Fitting a nanobody to a strand face of a bacterial dioxygenase domain

How does a protein grip a surface where oily and polar groups lie side by side? The target here was a bacterial intradiol ring-cleavage dioxygenase domain-containing protein, and the site was a set of strands and bordering loops where leucine and aromatic rings mingled with threonines, amides and charges. A binder had to cover the nonpolar parts without stranding polar groups away from water. Structures and binding outcomes alike were computed, and none was measured at the bench.

The target sequence was: MGPFYKPGAPYRHSVGTGYLLFGTVKSAEDCSPIPAATVELWMTGPEGRYGDEWWATLFSAKNGTYYFTSHAPTEFGSRRPHIHIRVTAEGFKPMVTQHYPVKDAGEGQFDLILIPLAVLD

The starting nanobody was: QVQLQESGGGLVQPGGSLRLSCAASGSTFDLVAMGWYRQDPGKGRELVALIFEDGGLFYAGSVKGRFTISRDNAKNTVYLEMSSLKPEDTAVYYCNAKRFGGRAGNERFWGQGTQVTVSS

This is the structural model for those sequences.
Amino acid sequence: MGPFYKPGAPYRHSVGTGYLLFGTVKSAEDCSPIPAATVELWMTGPEGRYGDEWWATLFSAKNGTYYFTSHAPTEFGSRRPHIHIRVTAEGFKPMVTQHYPVKDAGEGQFDLILIPLAVLD
Amino acid sequence: QVQLQESGGGLVQPGGSLRLSCAASGSTFDLVAMGWYRQDPGKGRELVALIFEDGGLFYAGSVKGRFTISRDNAKNTVYLEMSSLKPEDTAVYYCNAKRFGGRAGNERFWGQGTQVTVSS
């Protein structure tokens, strides 16, 4: 979880056009889909700065699927393009991770694997 | 097994319109998205538009505002309405379907492709 995380991002599936991120939210225990998971995403804008314009909150669908669209990933400074993701769901440990788009790809799949609270020490 | 059958391609003048159709058959109840990719000679396939199971839509920036994807669930058919066509839209258009990827990960299914040619 980076220093730029802010709770309460607007509910939306899109902060731009050019790149599609999608995948499934799954339980680490049995790979079963997790519906209604809260997925928060944030990234730098096209000019390489964080801001409220580049944040979104969305929910996984009944079948566990999520999708998010953004501007085409670009290199900026010394940091590779990436999308920060925080995932929460009832009965699961919260997770923070990063997706690193493949250079020049218009889409990427990134599954989100949550650990059930019942299996934590 | 999922089979996809495209139709509706053809030759059209710049500024014209076409409607592509893709009928899905087989084990289709757990597909999470359907849509269209296109391929120029010598390049990889480019995502054009997708419709997700919950009705969510994605459009490539180059086609947004000109192309419309829609779905008829009763017919298991996805449509791409293409308007204001440009020579740059010339490509083979492929229907694509994505399956919910439980423990096995993604499955992707492809049609045979339909040629769209925009030429003056």

Numbering runs sequentially along each chain, with no antibody scheme. In the starting model, the nanobody's CDR2 loop lay against target Leu20 and Tyr67, framework residues Tyr37 and Leu47 met target Glu107, and CDR3 reached target Phe22, Cys31 and Gln109. Each design was built on, and compared with, the best so far, the incumbent. Mutations always refer to the nanobody.

We began with Phe52Leu and Asp54Arg in CDR2. The phenylalanine had rested on target Leu20 and Tyr67, and the aspartate had hydrogen-bonded to that tyrosine and lain against it. This design underperformed badly in silico. No reliable binding pose emerged, perhaps because both partners of Tyr67 had changed at once.

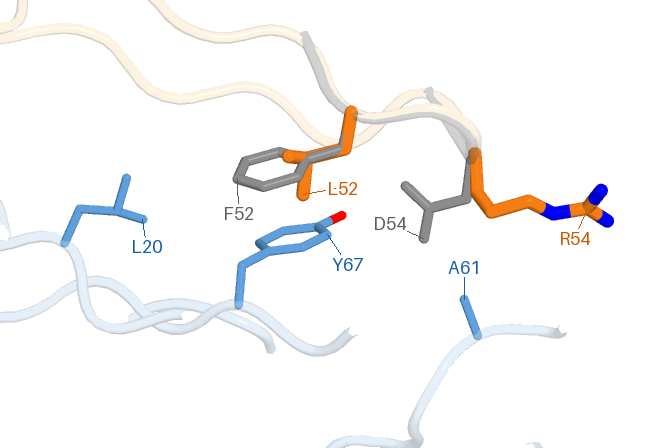
Phe52Leu and Asp54Arg laid onto the earlier pose near target Leu20, Ala61 and Tyr67, with old side chains gray, new ones orange and target residues blue. Each close-up shows one of several predicted models, with close polar atoms joined by dashes; the discussion ignores those that don't recur across predictions.

Phe52Arg replaced the same ring, while Arg108Val removed a CDR3 salt bridge to target Glu107. In silico, the pair underperformed by a wide margin. The model could not place the nanobody with confidence; a charge probably suited the nonpolar Leu20 poorly, though either mutation could have contributed.

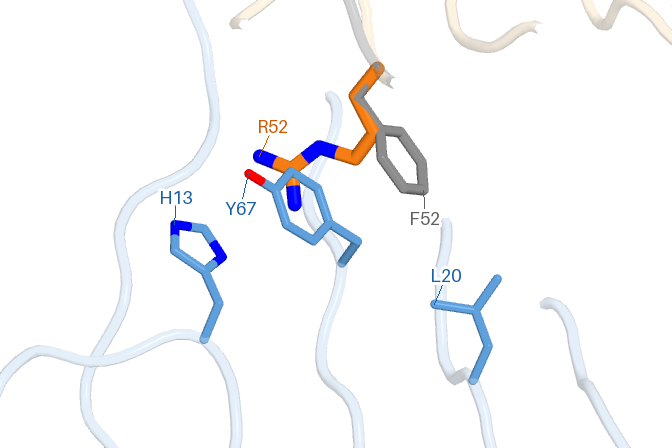
Phe52Arg laid onto the earlier pose beside target His13, Leu20 and Tyr67.

Next came Arg103Tyr and Asn106Ile in CDR3, where the arginine had leaned on target Cys31 and the asparagine had hydrogen-bonded to target Gln109. The design outperformed the start in silico and became the incumbent. Tyr103 kept the Cys31 contact, while Ile106 settled across target Phe22, Gly23, Thr24 and Thr65. Nanobody Tyr59 also gained a backbone hydrogen bond to target Thr17, and nanobody Arg108 a hydrogen bond to Gln109. Covering a ring and threonine methyl groups with isoleucine plausibly helped, although the mutations were not tested separately.

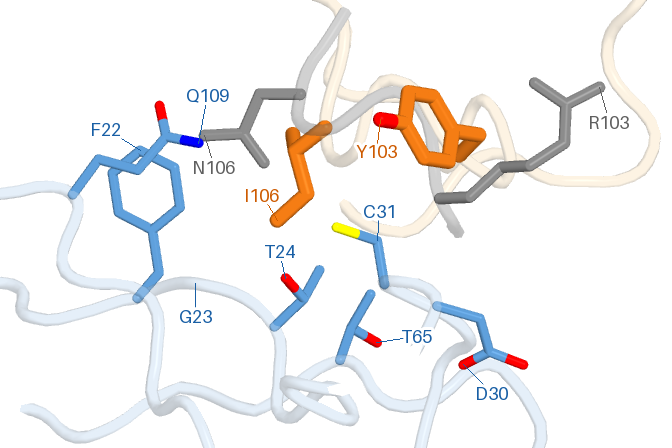
Asn106Ile and Arg103Tyr near target Phe22, Thr24, Cys31, Thr65 and Gln109, with the old binder laid onto the new pose.

Ala104Val altered a CDR3 residue with no lasting target contact, and Arg108Asn gave up the bonds to target Glu107 and Gln109. This combination outperformed the incumbent in silico and was carried forward. Neither new residue touched the target consistently, so the contacts did not explain the gain. Evidently the salt bridge was dispensable here.

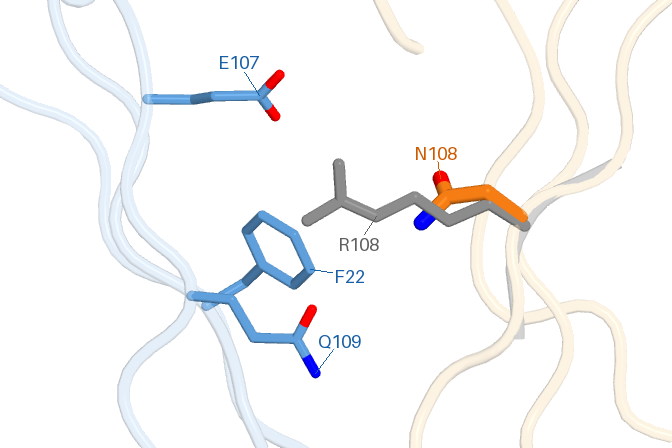
Arg108Asn beside target Phe22, Glu107 and Gln109.

Back in CDR2, Gly56Lys changed a residue that grazed target Tyr67, and Phe58Leu replaced a ring spread over target Gly18, Tyr19, Leu20 and Thr69. The result was severe underperformance in silico. Lys56 reached target His13, but Leu58 retained only Thr69, and nanobody Leu47 and Tyr59 lost their hold on the target. Leucine was probably too small to cover this stretch.

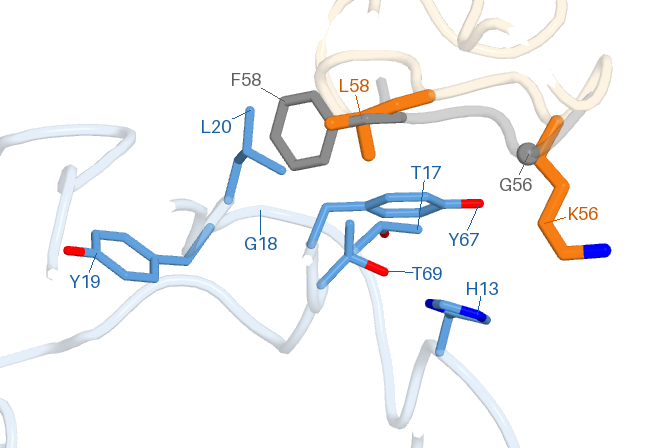
Phe58Leu and Gly56Lys among target His13, Tyr19, Leu20, Tyr67 and Thr69.

Asp54Thr was then paired with Phe58Leu, changing both the hydrogen-bond partner of target Tyr67 and the ring over target Leu20. It underperformed heavily in silico. With no dependable pose, we could only suspect that both grips had weakened.

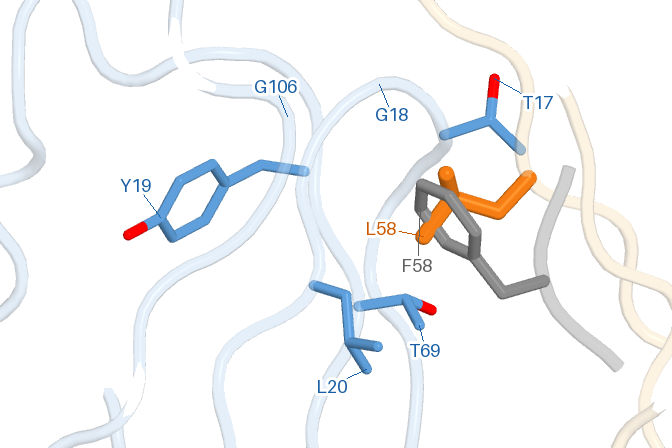
Phe58Leu near target Gly18, Tyr19, Leu20 and Thr69.

In CDR3, Phe100Tyr added a hydroxyl to a ring that sat against target Thr24, Pro33, Asn63 and Thr65, and Gly105Thr enlarged a residue skimming Thr24. Together they underperformed in silico. Thr105 formed a hydrogen bond to target Gln109, but Tyr100 lost Pro33. The new bond may not have repaid the lost packing or glycine's flexibility.

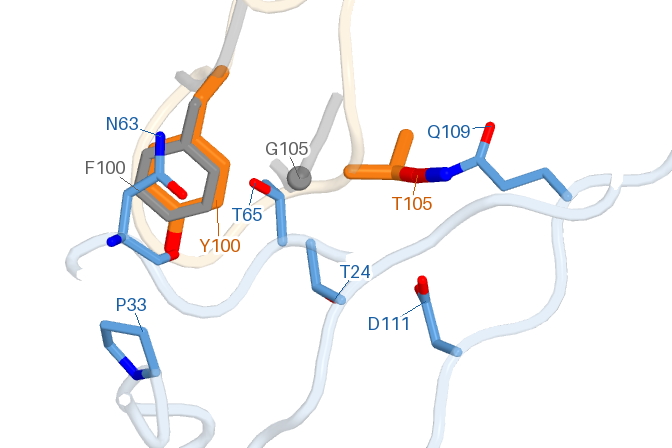
Phe100Tyr and Gly105Thr with target Thr24, Pro33, Asn63, Thr65 and Gln109.

The following design combined Met34Ile in CDR1 with Arg99Tyr, Gly101Val and Gly102Leu in CDR3, all at positions then lacking a stable target contact. It outperformed the incumbent in silico and took its place. Leu102 now lay on target Pro33, and nanobody Tyr103 extended to target Ser32; the other new residues made no regular contact. Nonpolar cover for the proline, or a stiffer loop with fewer glycines, could explain the gain.

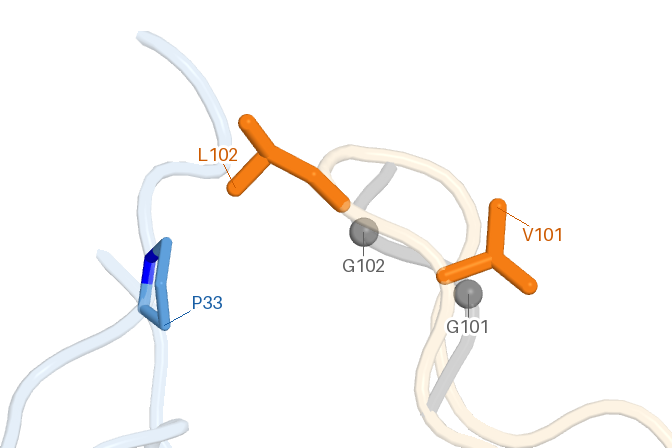
Gly102Leu and Gly101Val near target Pro33.

Phe52Val and Asp54Val replaced the residues holding target Tyr67, while Phe100Glu and Leu102Trp replaced those on target Pro33. In silico this design underperformed drastically. The nanobody adopted a different pose, with both valines on target Thr69, Glu100 hydrogen-bonded to Tyr67 and Trp102 free of the target. Disturbing both loops had probably removed what fixed the original orientation.

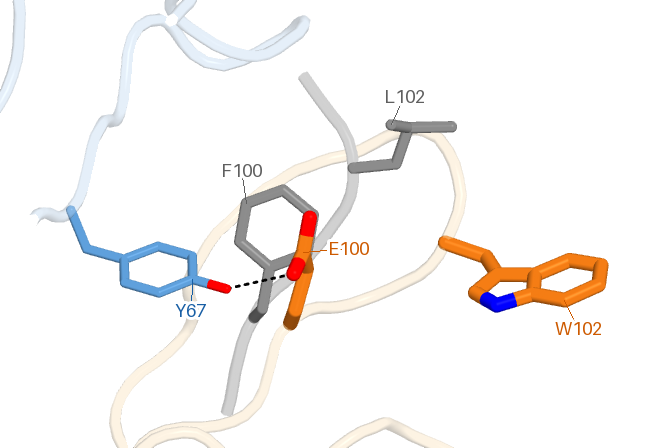
Phe100Glu and Leu102Trp with target Tyr67, the old binder laid onto the new pose.

Another design carried Asp54Ser, Phe58Gly, Phe100Arg and Leu102Val, at positions touching target Tyr67, the Leu20 stretch and, for the latter pair, Pro33. It too underperformed greatly in silico. Its placement was uncertain, as might be expected after losing so much nonpolar surface.

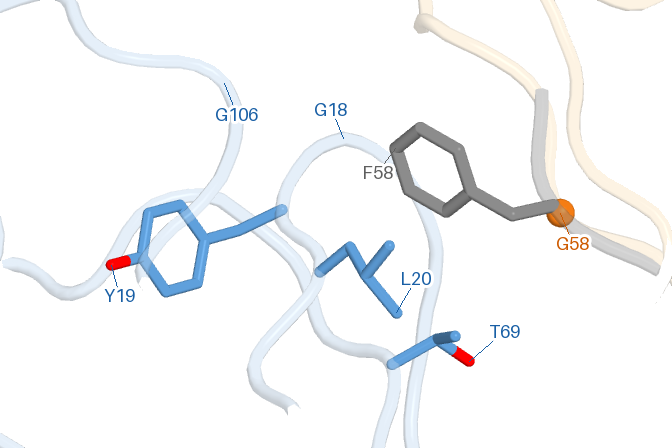
Phe58Gly laid onto the earlier pose over target Gly18, Tyr19, Leu20 and Thr69.

Val32Ile, at a CDR1 residue brushing target Asn63 and Thr65, came with Phe52Asn, Phe58Leu and Phe100Ile, which removed the rings on target Leu20 and Pro33. A large in silico underperformance followed. No trustworthy pose was found, suggesting that these smaller side chains could not stand in for flat rings.

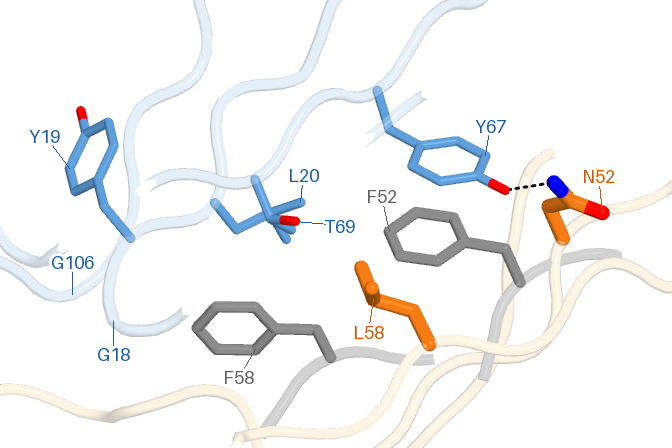
Phe58Leu and Phe52Asn near target Tyr19, Leu20, Tyr67 and Thr69.

Gly56His and Tyr59Arg changed light contacts with target Tyr67 and Thr17, respectively. Alongside them, Tyr103Trp enlarged the ring on target Cys31 and Ser32, and Ile106Gly removed the side chain over target Phe22. The design underperformed sharply in silico. It had no convincing pose; uncovering Phe22 was one plausible cause among several.

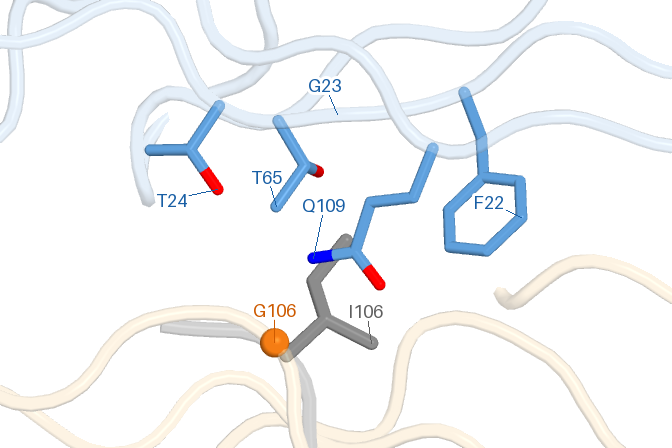
Ile106Gly at target Phe22, Gly23, Thr24, Thr65 and Gln109.

Gly56Phe put a ring at the fringe of target Tyr67, while Phe58Arg took one off the Gly18 to Leu20 stretch. This exchange underperformed in silico. Phe56 did meet Tyr67, and nanobody Lys98 gained a salt bridge to target Glu107, but Arg58 kept only Leu20 and Thr69, and framework Leu47 and Lys64 lost their contacts. The additions apparently could not offset a loosened edge of the interface.

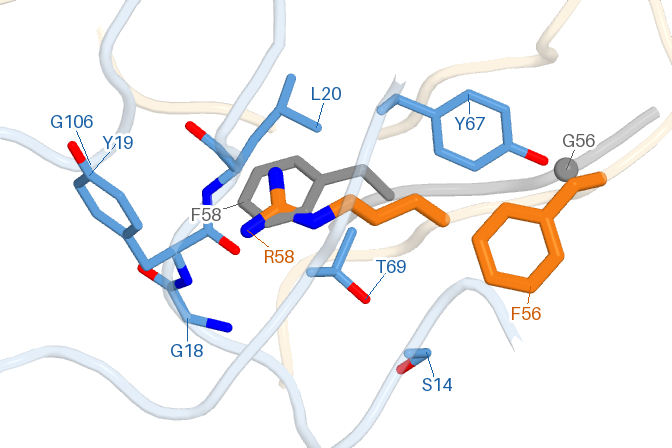
Phe58Arg and Gly56Phe among target Gly18, Tyr19, Leu20, Tyr67 and Thr69.

Asp54Gly deleted the side chain bonded to target Tyr67, and Tyr59Ser trimmed one that just reached target Thr17 and Gly18. The incumbent was retained, as the pair underperformed in silico. Neither replacement held the target, and nanobody Lys64 left Thr17. The missing hydrogen bond likely contributed.

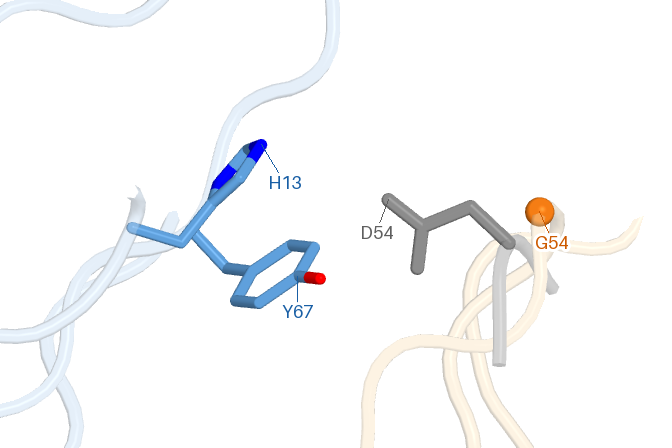
Asp54Gly near target His13 and Tyr67.

Phe52Ile, Lys98His, Phe100Leu and Tyr103Phe altered residues resting on target Tyr67, Phe22, Pro33 and Cys31, respectively. Though fairly conservative, they underperformed steeply in silico. In a changed pose, Ile52 moved to target Gly18, Tyr19 and Thr69, His98 bonded to target Glu107, Leu100 came away and Phe103 only grazed target Lys62. Shape seemed to matter as well as hydrophobicity.

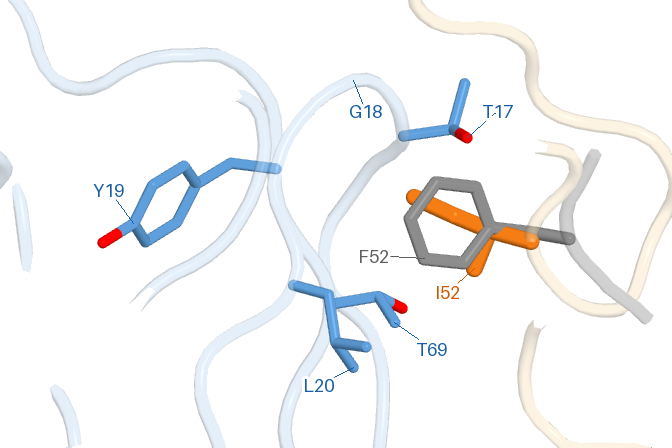
Phe52Ile with target Gly18, Tyr19, Leu20 and Thr69, the old binder laid onto the new pose.

Asp54His and Ile106His put imidazoles in place of the partners of target Tyr67 and the Phe22 patch. In silico, the design underperformed by a long way. His54 lost the target, whereas His106 still covered much of the patch and hydrogen-bonded to target Thr24. Losing the Tyr67 bond or burying a polar ring could each have been costly.

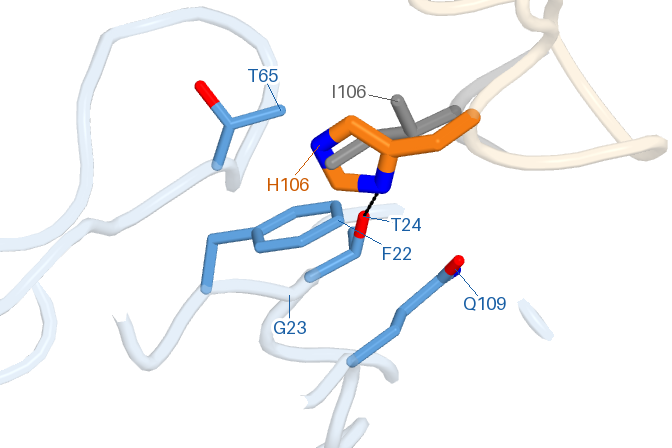
Ile106His against target Phe22, Gly23, Thr24, Thr65 and Gln109.

Leu50Phe enlarged a CDR2 residue in faint contact with target Leu20, and Ile106Gln made the residue over target Phe22 polar. These mutations underperformed very strongly in silico. Phe50 found no steady partner, and Gln106 bonded to the backbone of target Gly23 and kept Thr65 but left Phe22 and Thr24. Here too, a hydrogen bond seemed a poor substitute for nonpolar cover.

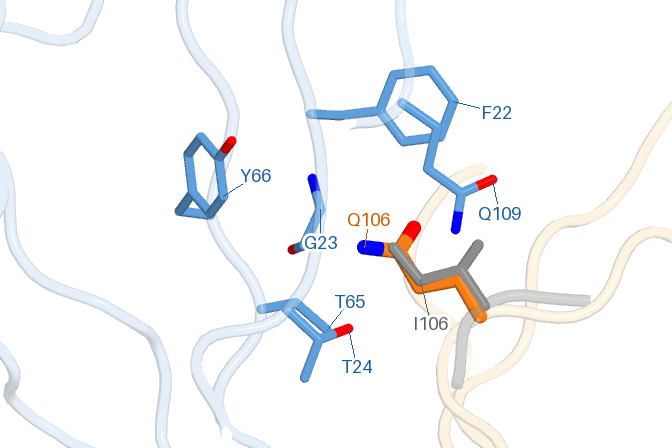
Ile106Gln beside target Phe22, Gly23, Thr24 and Thr65.

Asp54Met and Phe58Met placed flexible chains where the acid had bonded to target Tyr67 and the ring had spanned target Gly18 to Leu20. The design underperformed the incumbent in silico. Met54 touched target His13, Ala61 and Tyr67 without the hydrogen bond, Met58 lost Gly18, and nanobody Leu47 and Lys64 disengaged. Methionine probably reproduced neither the directional bond nor the broad face.

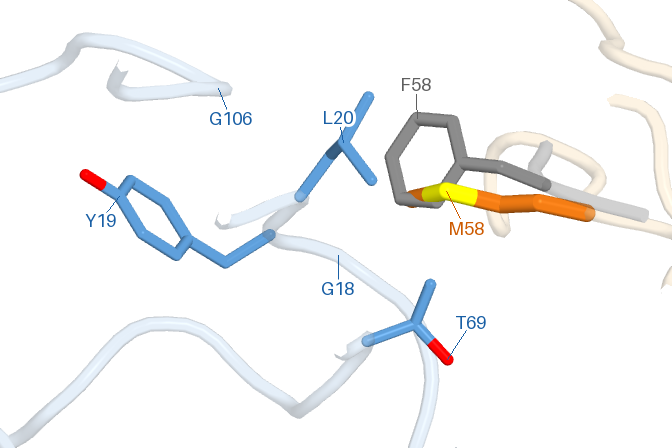
Phe58Met over target Gly18, Tyr19, Leu20 and Thr69.

The best design overall therefore carried Met34Ile, Arg99Tyr, Gly101Val, Gly102Leu, Arg103Tyr, Ala104Val, Asn106Ile and Arg108Asn. It far outperformed the start in silico, with a confidently predicted interface.

Its sequence was: QVQLQESGGGLVQPGGSLRLSCAASGSTFDLVAIGWYRQDPGKGRELVALIFEDGGLFYAGSVKGRFTISRDNAKNTVYLEMSSLKPEDTAVYYCNAKYFVLYVGIENFWGQGTQVTVSS

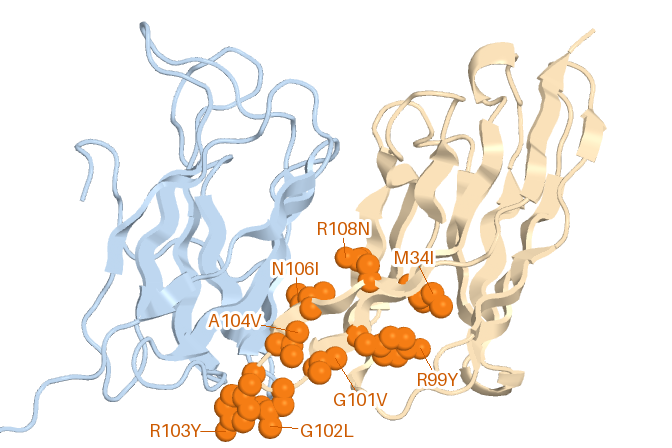
The final complex, with the target pale blue, the nanobody pale orange and side chains that differ from the start as orange spheres.

So what did this target want? Mutations always came in groups, so preferences at single positions remain inferences. In CDR2, the predictions favored Phe52 and Phe58 as flat covers around target Leu20, with Asp54 hydrogen-bonded to target Tyr67. In CDR3 they favored nonpolar bulk: Ile106 over target Phe22 and its neighboring threonines, Phe100 and Leu102 on target Pro33, and Tyr103 on target Cys31 and Ser32. Nanobody Tyr37 and Leu47 remained on target Glu107, Lys98 on Phe22 and Lys64 on Thr17, while the salt bridge from position 108 was expendable. The predictions argued against shrinking or charging the phenylalanines, replacing Asp54, or trading the packing of Ile106 for a polar contact.